# Designing a minibinder against a bacterial thiol-disulfide isomerase

An arginine projects from a helix at the centre of this site on a bacterial thiol-disulfide isomerase, offering both a greasy stalk and a charged tip. Beside it lie a small hydrophobic patch and strands bearing glutamates. The binder has 77 residues and presents two helices. All structures and outcomes here are computed, and none has been tested experimentally.

Target: MRDEPSGETGPPDGDTYILRLFIAGPSPLSRRAIVNTRRICETHLTGRYELEILDLSQNPELAGPHQIIGAPTLVKESPLPVRRFVGDMSRTAVILHGLGLPDAGGADPFSEP

Starting binder: MTEEEYQKILAKLRAEREVLRKQIGIVFKAYLKLEKEDKEKAEAAFELFEKLQAAQSNVSQAIRKVAREIQRLREAQ

Here is the predicted structure of the unmutated complex.
């Protein structure tokens, strides 16, 4: 018997977020994406995430299956659903919302025009 | 090498990855603080952070390689 009073933002089922950040070589854009992603993980997912940095110049075979059309791209592989974010990951509220994180950072998805 | 021996290696690699994850968090927090105080020291912390990330990536690749060897042993048995 389950009682889940907050059915809109249900908690993740898995204990650990599995995240992959795809970059295109060392660049200032890649550095910003790495720093911004790591900041989100350490602030909101402390102890509950695995983040892999994958350079498409060294792993080109990964672009097709993940539908990586630009770099940098952050992919949340787990918990489901899979989500993708393109850019330098500087828009923290958008990323927190897409990661399905509960009331952790005051993200407000209602502000979209 | 037997599957049991590979499984022990896999457990050790996962433990090492967890230690690296914690170290990366500590160094990254230091980088963020230093960036506000001393840019030269912040860059040194970022270089350490990058080396730790590379080490973690190497451990992750080793984990995948060991997992593939375990799969090969299962298929051969």
């Amino acid at each position: 018997m389950r009682d889940e009073p907050s059915g809109e933002t249900g908690p993740p089922d898995g204990d650990t977020y599995i995240l992959r950040l795809f970059i295109a070589g060392p660049s200032p854009l890649s550095r910003r994406a790495i720093v911004n992603t790591r900041r989100i993980c350490e602030t909101h997912l402390t102890g509950r995430y695995e983040l892999e940095i994958l350079d498409l110049s060294q792993n080109p075979e990964l672009a097709g299956p993940h539908q990586i059309i630009g770099a940098p791209t952050l992919v949340k592989e787990s918990p489901l659903p899979v989500r993708r974010f393109v850019g330098d990951m500087s828009r923290t509220a958008v990323i927190l919302h897409g990661l399905g994180l509960p009331d952790a950072g005051g993200a407000d998805p209602f502000s979209e025009p | 090498m037997t599957e049991e021996e590979y499984q022990k290696i896999l457990a050790k690699l996962r433990a090492e990855r967890e230690v690296l994850r914690k170290q990366i968090g500590i160094v990254f927090k230091a980088y963020l603080k230093l960036e506000k105080e001393d840019k030269e020291k912040a860059e040194a912390a970022f270089e350490l952070f990058e080396k730790l990330q590379a080490a973690q990536s190497n451990v992750s690749q080793a984990i995948r390689k060991v997992a593939r060897e375990i799969q090969r042993l299962r298929e051969a048995q």

The central arginine is the target's R38, with I34 and V35 forming the patch. Each trial is compared with the parent sequence, the best design up to that point.

## Around the central arginine

What do R14Y/F49Y do to the starting binder?

Prediction: It is expected to bind about as tightly as before. Binder Y49 keeps the phenylalanine's packing against target I34 and R38 and adds a hydrogen bond to R38. However, the binder shifts and its Q53 loses its own bond to R38, which may cancel the benefit. Position 14 makes no lasting contact with either side chain. The parent sequence stays.

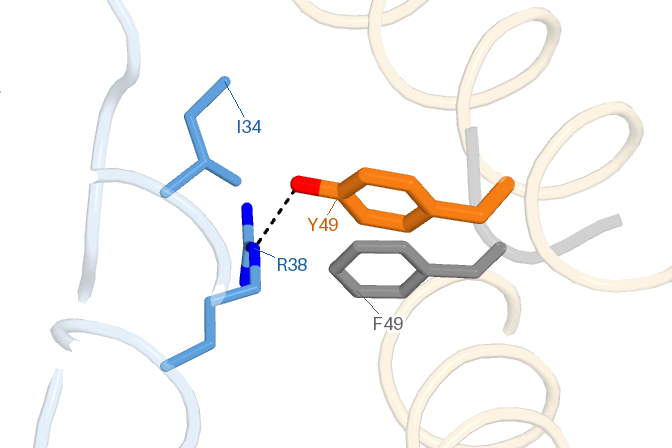
F49Y near target I34 and R38, with the old side chain gray, the new one orange and the target's residues blue. Here and below, any dashes link polar atoms that lie close in one sampled model; the discussion ignores those that don't recur across predictions.

What about F49Y/Q53N?

Prediction: This pair is predicted to bind more tightly. Binder Y49 and N53 both hydrogen-bond to target R38, N53 rests against target I53, and binder S57 gains a hydrogen bond to target E52. The shorter amide may let both residues share the arginine. This becomes the parent sequence.

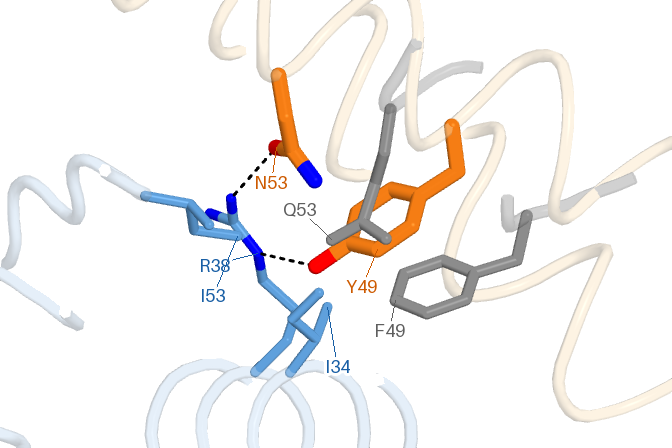
F49Y/Q53N beside target I34, R38 and I53.

How does the binder respond to I24M/Q56F?

Prediction: It is predicted to bind more weakly. Binder I24 lies against target R38, whereas methionine only grazes it, and F56 merely brushes target E50, L51 and E52. The binder moves, gaining some contacts but losing the hydrogen bonds from its Y31 to target R31 and its N53 to R38. Both mutations are dropped.

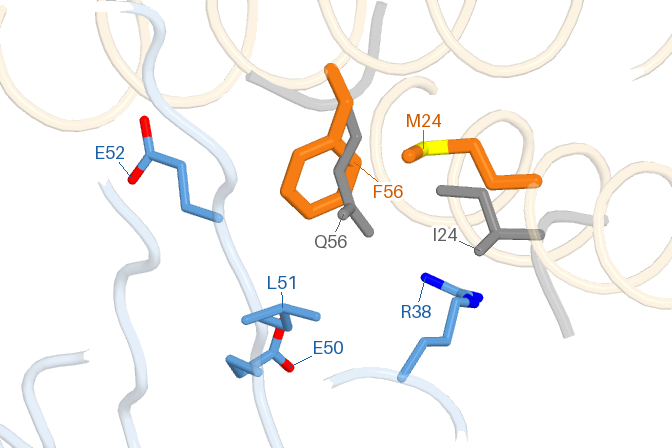
I24M/Q56F with target R38, E50, L51 and E52.

## The helical face

What happens with E43I/Y49W?

Prediction: Far weaker binding is predicted, and the binder cannot be placed reliably. In the parent sequence, E43 forms a salt bridge with target R31, which isoleucine cannot do. Tryptophan lacks the hydroxyl that Y49 offers target R38, and its bulk may crowd the site. Either could be responsible, and neither is kept.

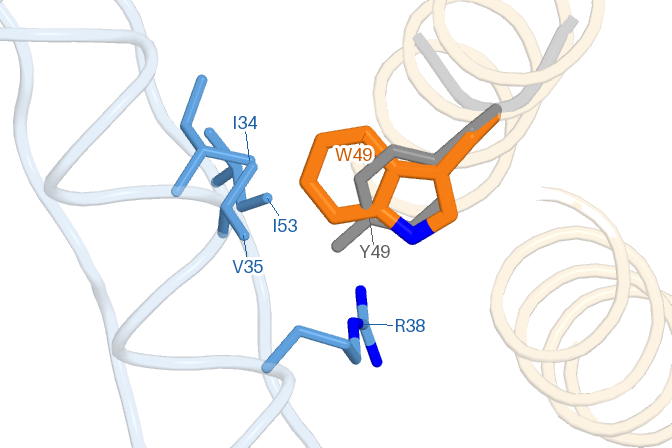
Y49W laid onto the parent's pose, near target I34, V35, R38 and I53.

What is the effect of F28Y/N53K/R64H?

Prediction: The variant is predicted to bind much more weakly, with its position left uncertain. Binder F28 normally lies across target V35, R38 and R39, where an added hydroxyl may fit poorly. K53 would bring positive charge near R38, and H64 is unlikely to match the arginine's salt bridge to target E52. The parent sequence is retained.

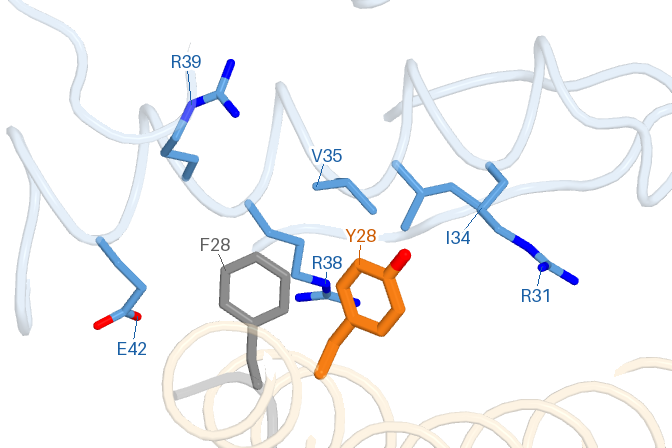
F28Y among target R31, I34, V35, R38, R39 and E42.

Where do Y49L/I63A/R64G lead?

Prediction: The binder is expected to bind more weakly, in a shifted position. None of the smaller residues holds a contact. Binder position 49 gives up target I34 and R38, position 63 its faint touch on G7, and position 64 its salt bridge to E52. Glycine may also loosen the helix. The set is discarded.

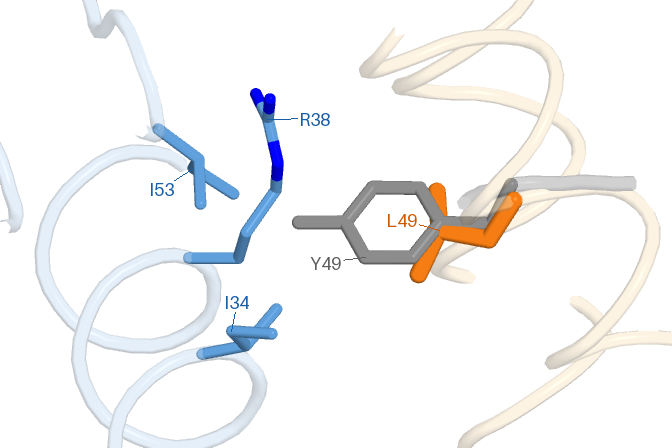
Y49L near target I34, R38 and I53.

How do R14K/F28A/E43D fare?

Prediction: This design is predicted to bind far more weakly and docks differently. Binder D43 still pairs with target R31, and K14 loses only a marginal contact with target T9. A28 just skims target V35, so removal of the broad F28 ring is the likeliest cause, though it is not tested alone. Nothing carries forward.

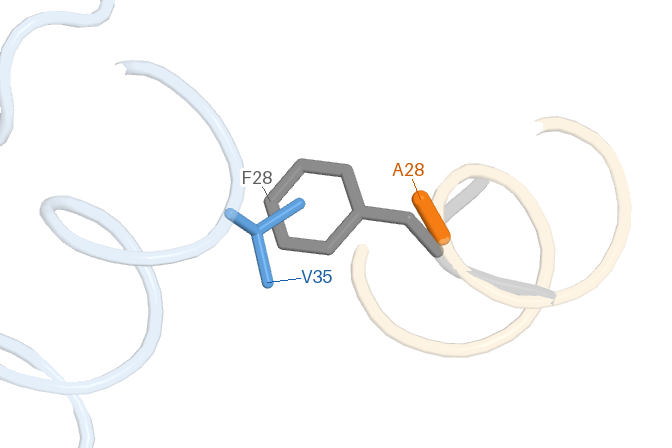
F28A near target V35, with the old binder laid onto the new pose.

What follows from K29D/F46Y/Y49L?

Prediction: Computed binding is essentially unchanged. Binder Y46 keeps the contact with target R31 but not I34, while D29 loses a slight touch on target E42. L49 again makes no lasting contact, so Y49 appears dispensable in this combination. That suggests I63A or R64G contributes to the earlier decline with Y49L. The parent sequence stands.

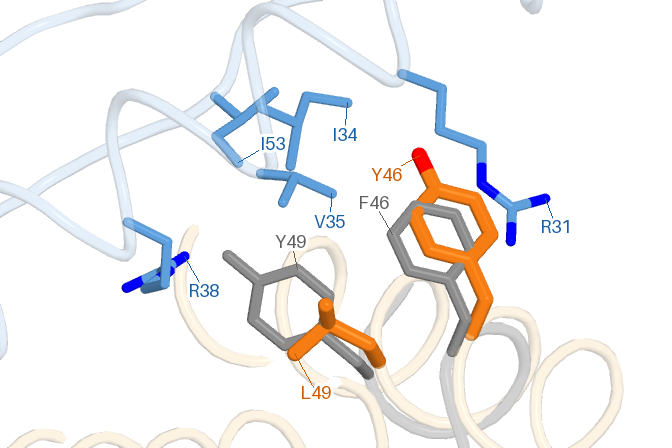
F46Y/Y49L with target R31, I34, V35, R38 and I53.

What comes of L32F/F46N?

Prediction: Binding is predicted to be much weaker, and no dependable complex emerges. Binder L32 only brushes target R39, whereas F46 lies against target R31 and I34. A small, polar asparagine probably cannot cover that surface as a ring does, although the added bulk at position 32 may also matter. Both are set aside.

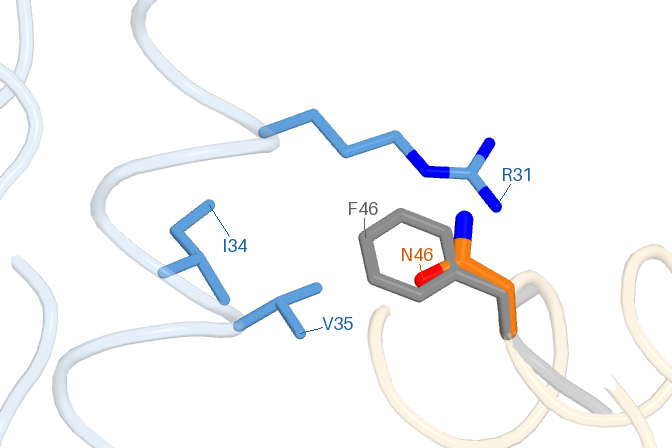
F46N laid onto the parent's pose, near target R31, I34 and V35.

## The strands and the neighbouring loop

What do R14Y/Q56H bring?

Prediction: The design is predicted to bind more tightly. Binder Y14 hydrogen-bonds to the backbone of target T9, which arginine hardly reaches. H56 turns glutamine's glancing contacts into hydrogen bonds with target E50 and the L51 backbone, and it leans on E52. Histidine's polar ring plausibly suits this strand better than the phenylalanine tried earlier. Binder R21 also gains a salt bridge to E50. Both mutations join the parent sequence.

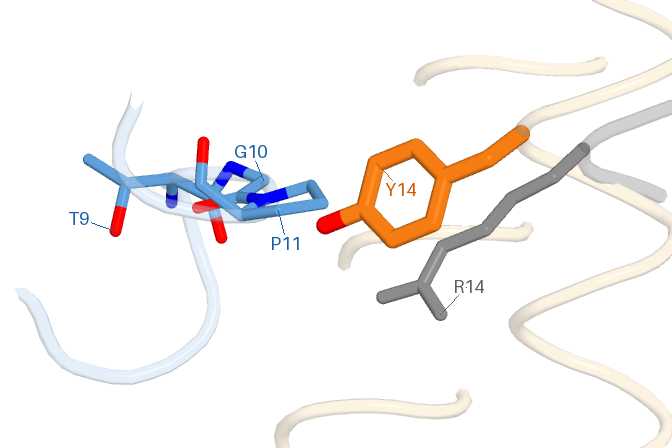
R14Y beside target T9, G10 and P11.

How do Y14R/S57Y compare?

Prediction: Here the binder is predicted to bind more weakly. Restoring its R14 removes the bond to target T9. Binder Y57 lies against target E52 and L54 but lacks serine's hydrogen bond to E52. The binder shifts, and a new bond from its S60 to E52 apparently does not compensate. Y14 and S57 remain.

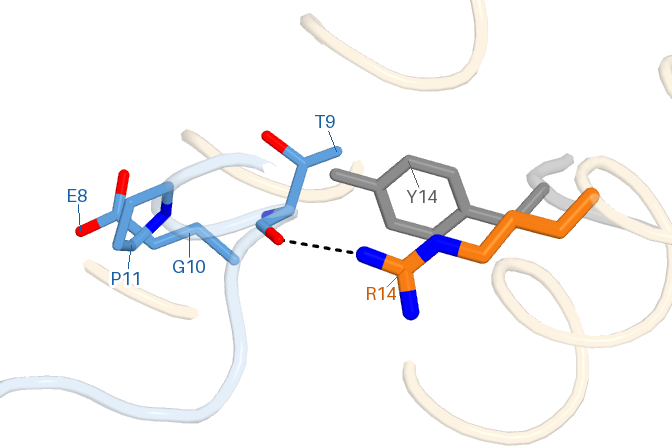
Y14R near target E8, T9, G10 and P11.

What changes with R17Q/Y31L?

Prediction: A large loss of binding is predicted. Binder R17 has a salt bridge to target E50 that neutral glutamine cannot supply. Binder Y31 hydrogen-bonds to target R31 and covers V35, while leucine only skims V35. Binder I24 and Y49 also stop packing against target R38, so the disruption seems to spread. Neither mutation is adopted.

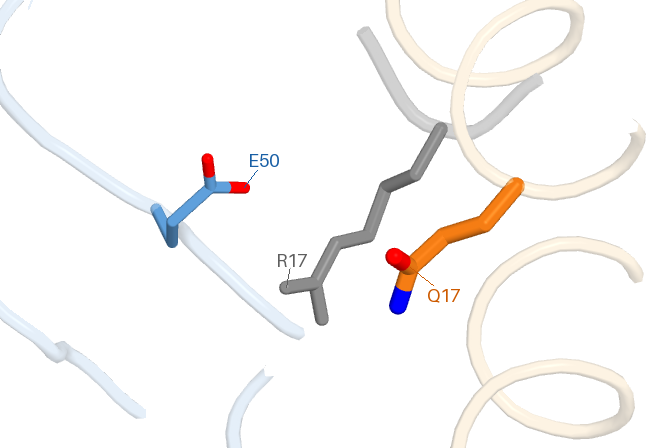
R17Q near target E50.

What is the result of I24A/R64Y?

Prediction: The variant is expected to bind far more weakly. Binder A24 hardly reaches target R38, and Y64 loses the salt bridge to target E52. As the binder shifts, its R17 leaves target E50 and its F28 leaves R39. Arginine at position 64 seems valuable despite the like charge of target R20 nearby. The parent sequence is kept.

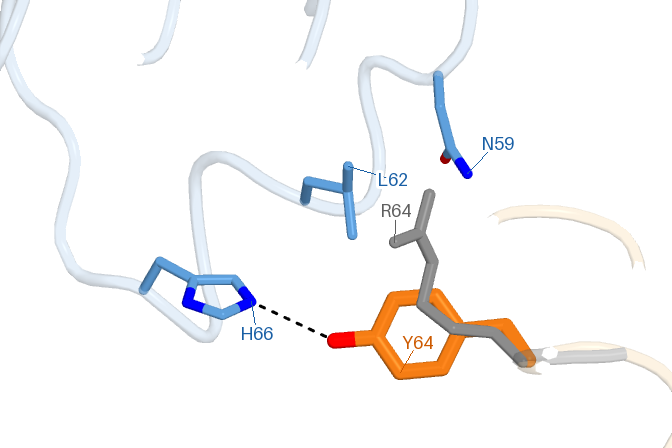
R64Y near target N59, L62 and H66, with the old binder laid onto the new pose.

## The hydrophobic patch and its charged rim

How do F28L/F46I/A67G affect the binder?

Prediction: It is predicted to bind much more weakly, with no trustworthy placement. Binder F28 spans target V35, R38 and R39, and F46 meets target R31. The replacements stay hydrophobic, hinting that ring size and shape matter. A67 has no lasting contact, but glycine could destabilize its helix. All are dropped.

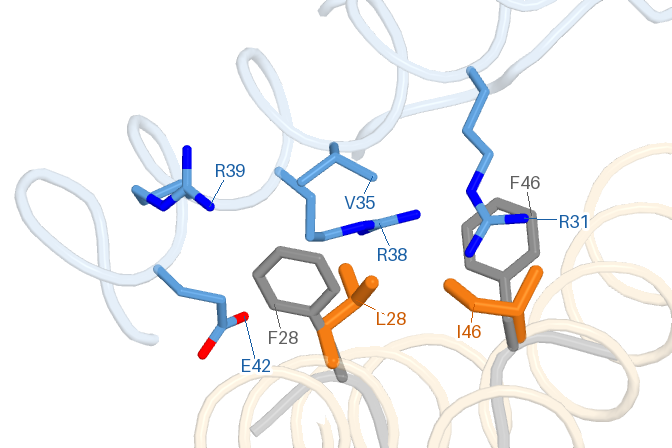
F28L/F46I laid onto the parent's pose, near target R31, V35, R38, R39 and E42.

What happens on making R21V/G25R/A67R?

Prediction: Tighter binding is predicted. Binder R25 lies along target E42 and forms a salt bridge with it, where glycine offers almost nothing. V21 gives up bonds to target E50 and the backbone of target Y49, and R67 makes no lasting contact. Binder R17 and H56 also lose some contact with E50, as does I24 with target R38. The new charge pair may outweigh these losses, and replacing glycine may steady the helix. This becomes the parent sequence.

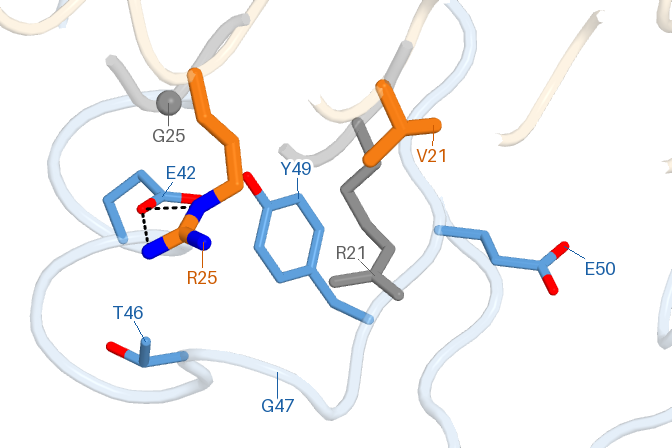
R21V/G25R with target E42, T46, G47, Y49 and E50.

What do F46Q/R64Y/Q71H do?

Prediction: The design is predicted to bind far more weakly and has no reliable docking position. Binder Q46 removes the ring that covers target R31 and V35. Y64 cannot make the salt bridges that R64 now forms with target E8 and E52. Q71 has no lasting contact, so the other mutations are likelier causes. The parent sequence stays.

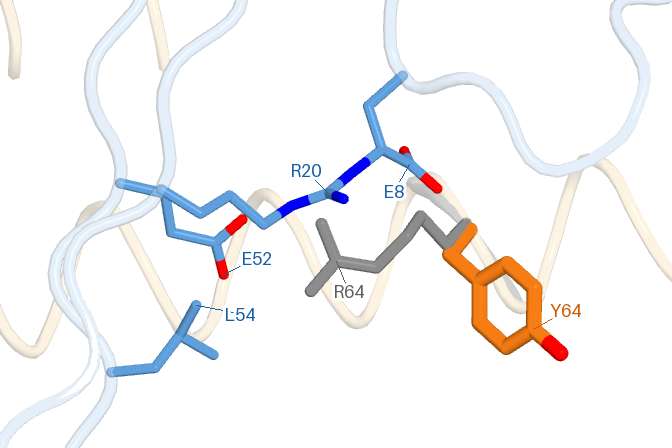
R64Y laid onto the parent's pose, near target E8, R20, E52 and L54.

## What the target wants

The best design carries R14Y/R21V/G25R/F49Y/Q53N/Q56H/A67R. It is predicted to bind far more tightly than the starting binder, with a confidently modelled interface.

Final binder: MTEEEYQKILAKLYAEREVLVKQIRIVFKAYLKLEKEDKEKAEAAFELYEKLNAAHSNVSQAIRKVRREIQRLREAQ

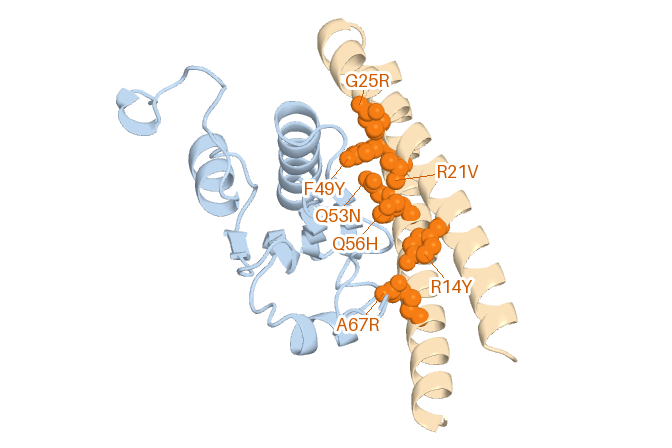
The final complex, with the target pale blue, the binder pale orange and side chains that differ from the start as orange spheres.

Because mutations come in groups, individual roles are inferences. The predictions favor aromatic rings over the target's helix: binder F28 across V35, R38 and R39, with Y31 and F46 against R31 and V35. They favor hydrogen-bonding partners for target R38, supplied by binder Y49 and N53, although Y49 can be lost in one combination. Along the strand, binder H56, S57 and S60 give target E52 compact, polar neighbours.

Around the rim, the predictions favor opposite charges, with binder R25 facing target E42, E43 facing R31, and R64 facing E8 and E52. They disfavor combinations that replace F28, remove the ring at position 46, strip the charge from position 43 or 64, or introduce glycine into the binder's second helix.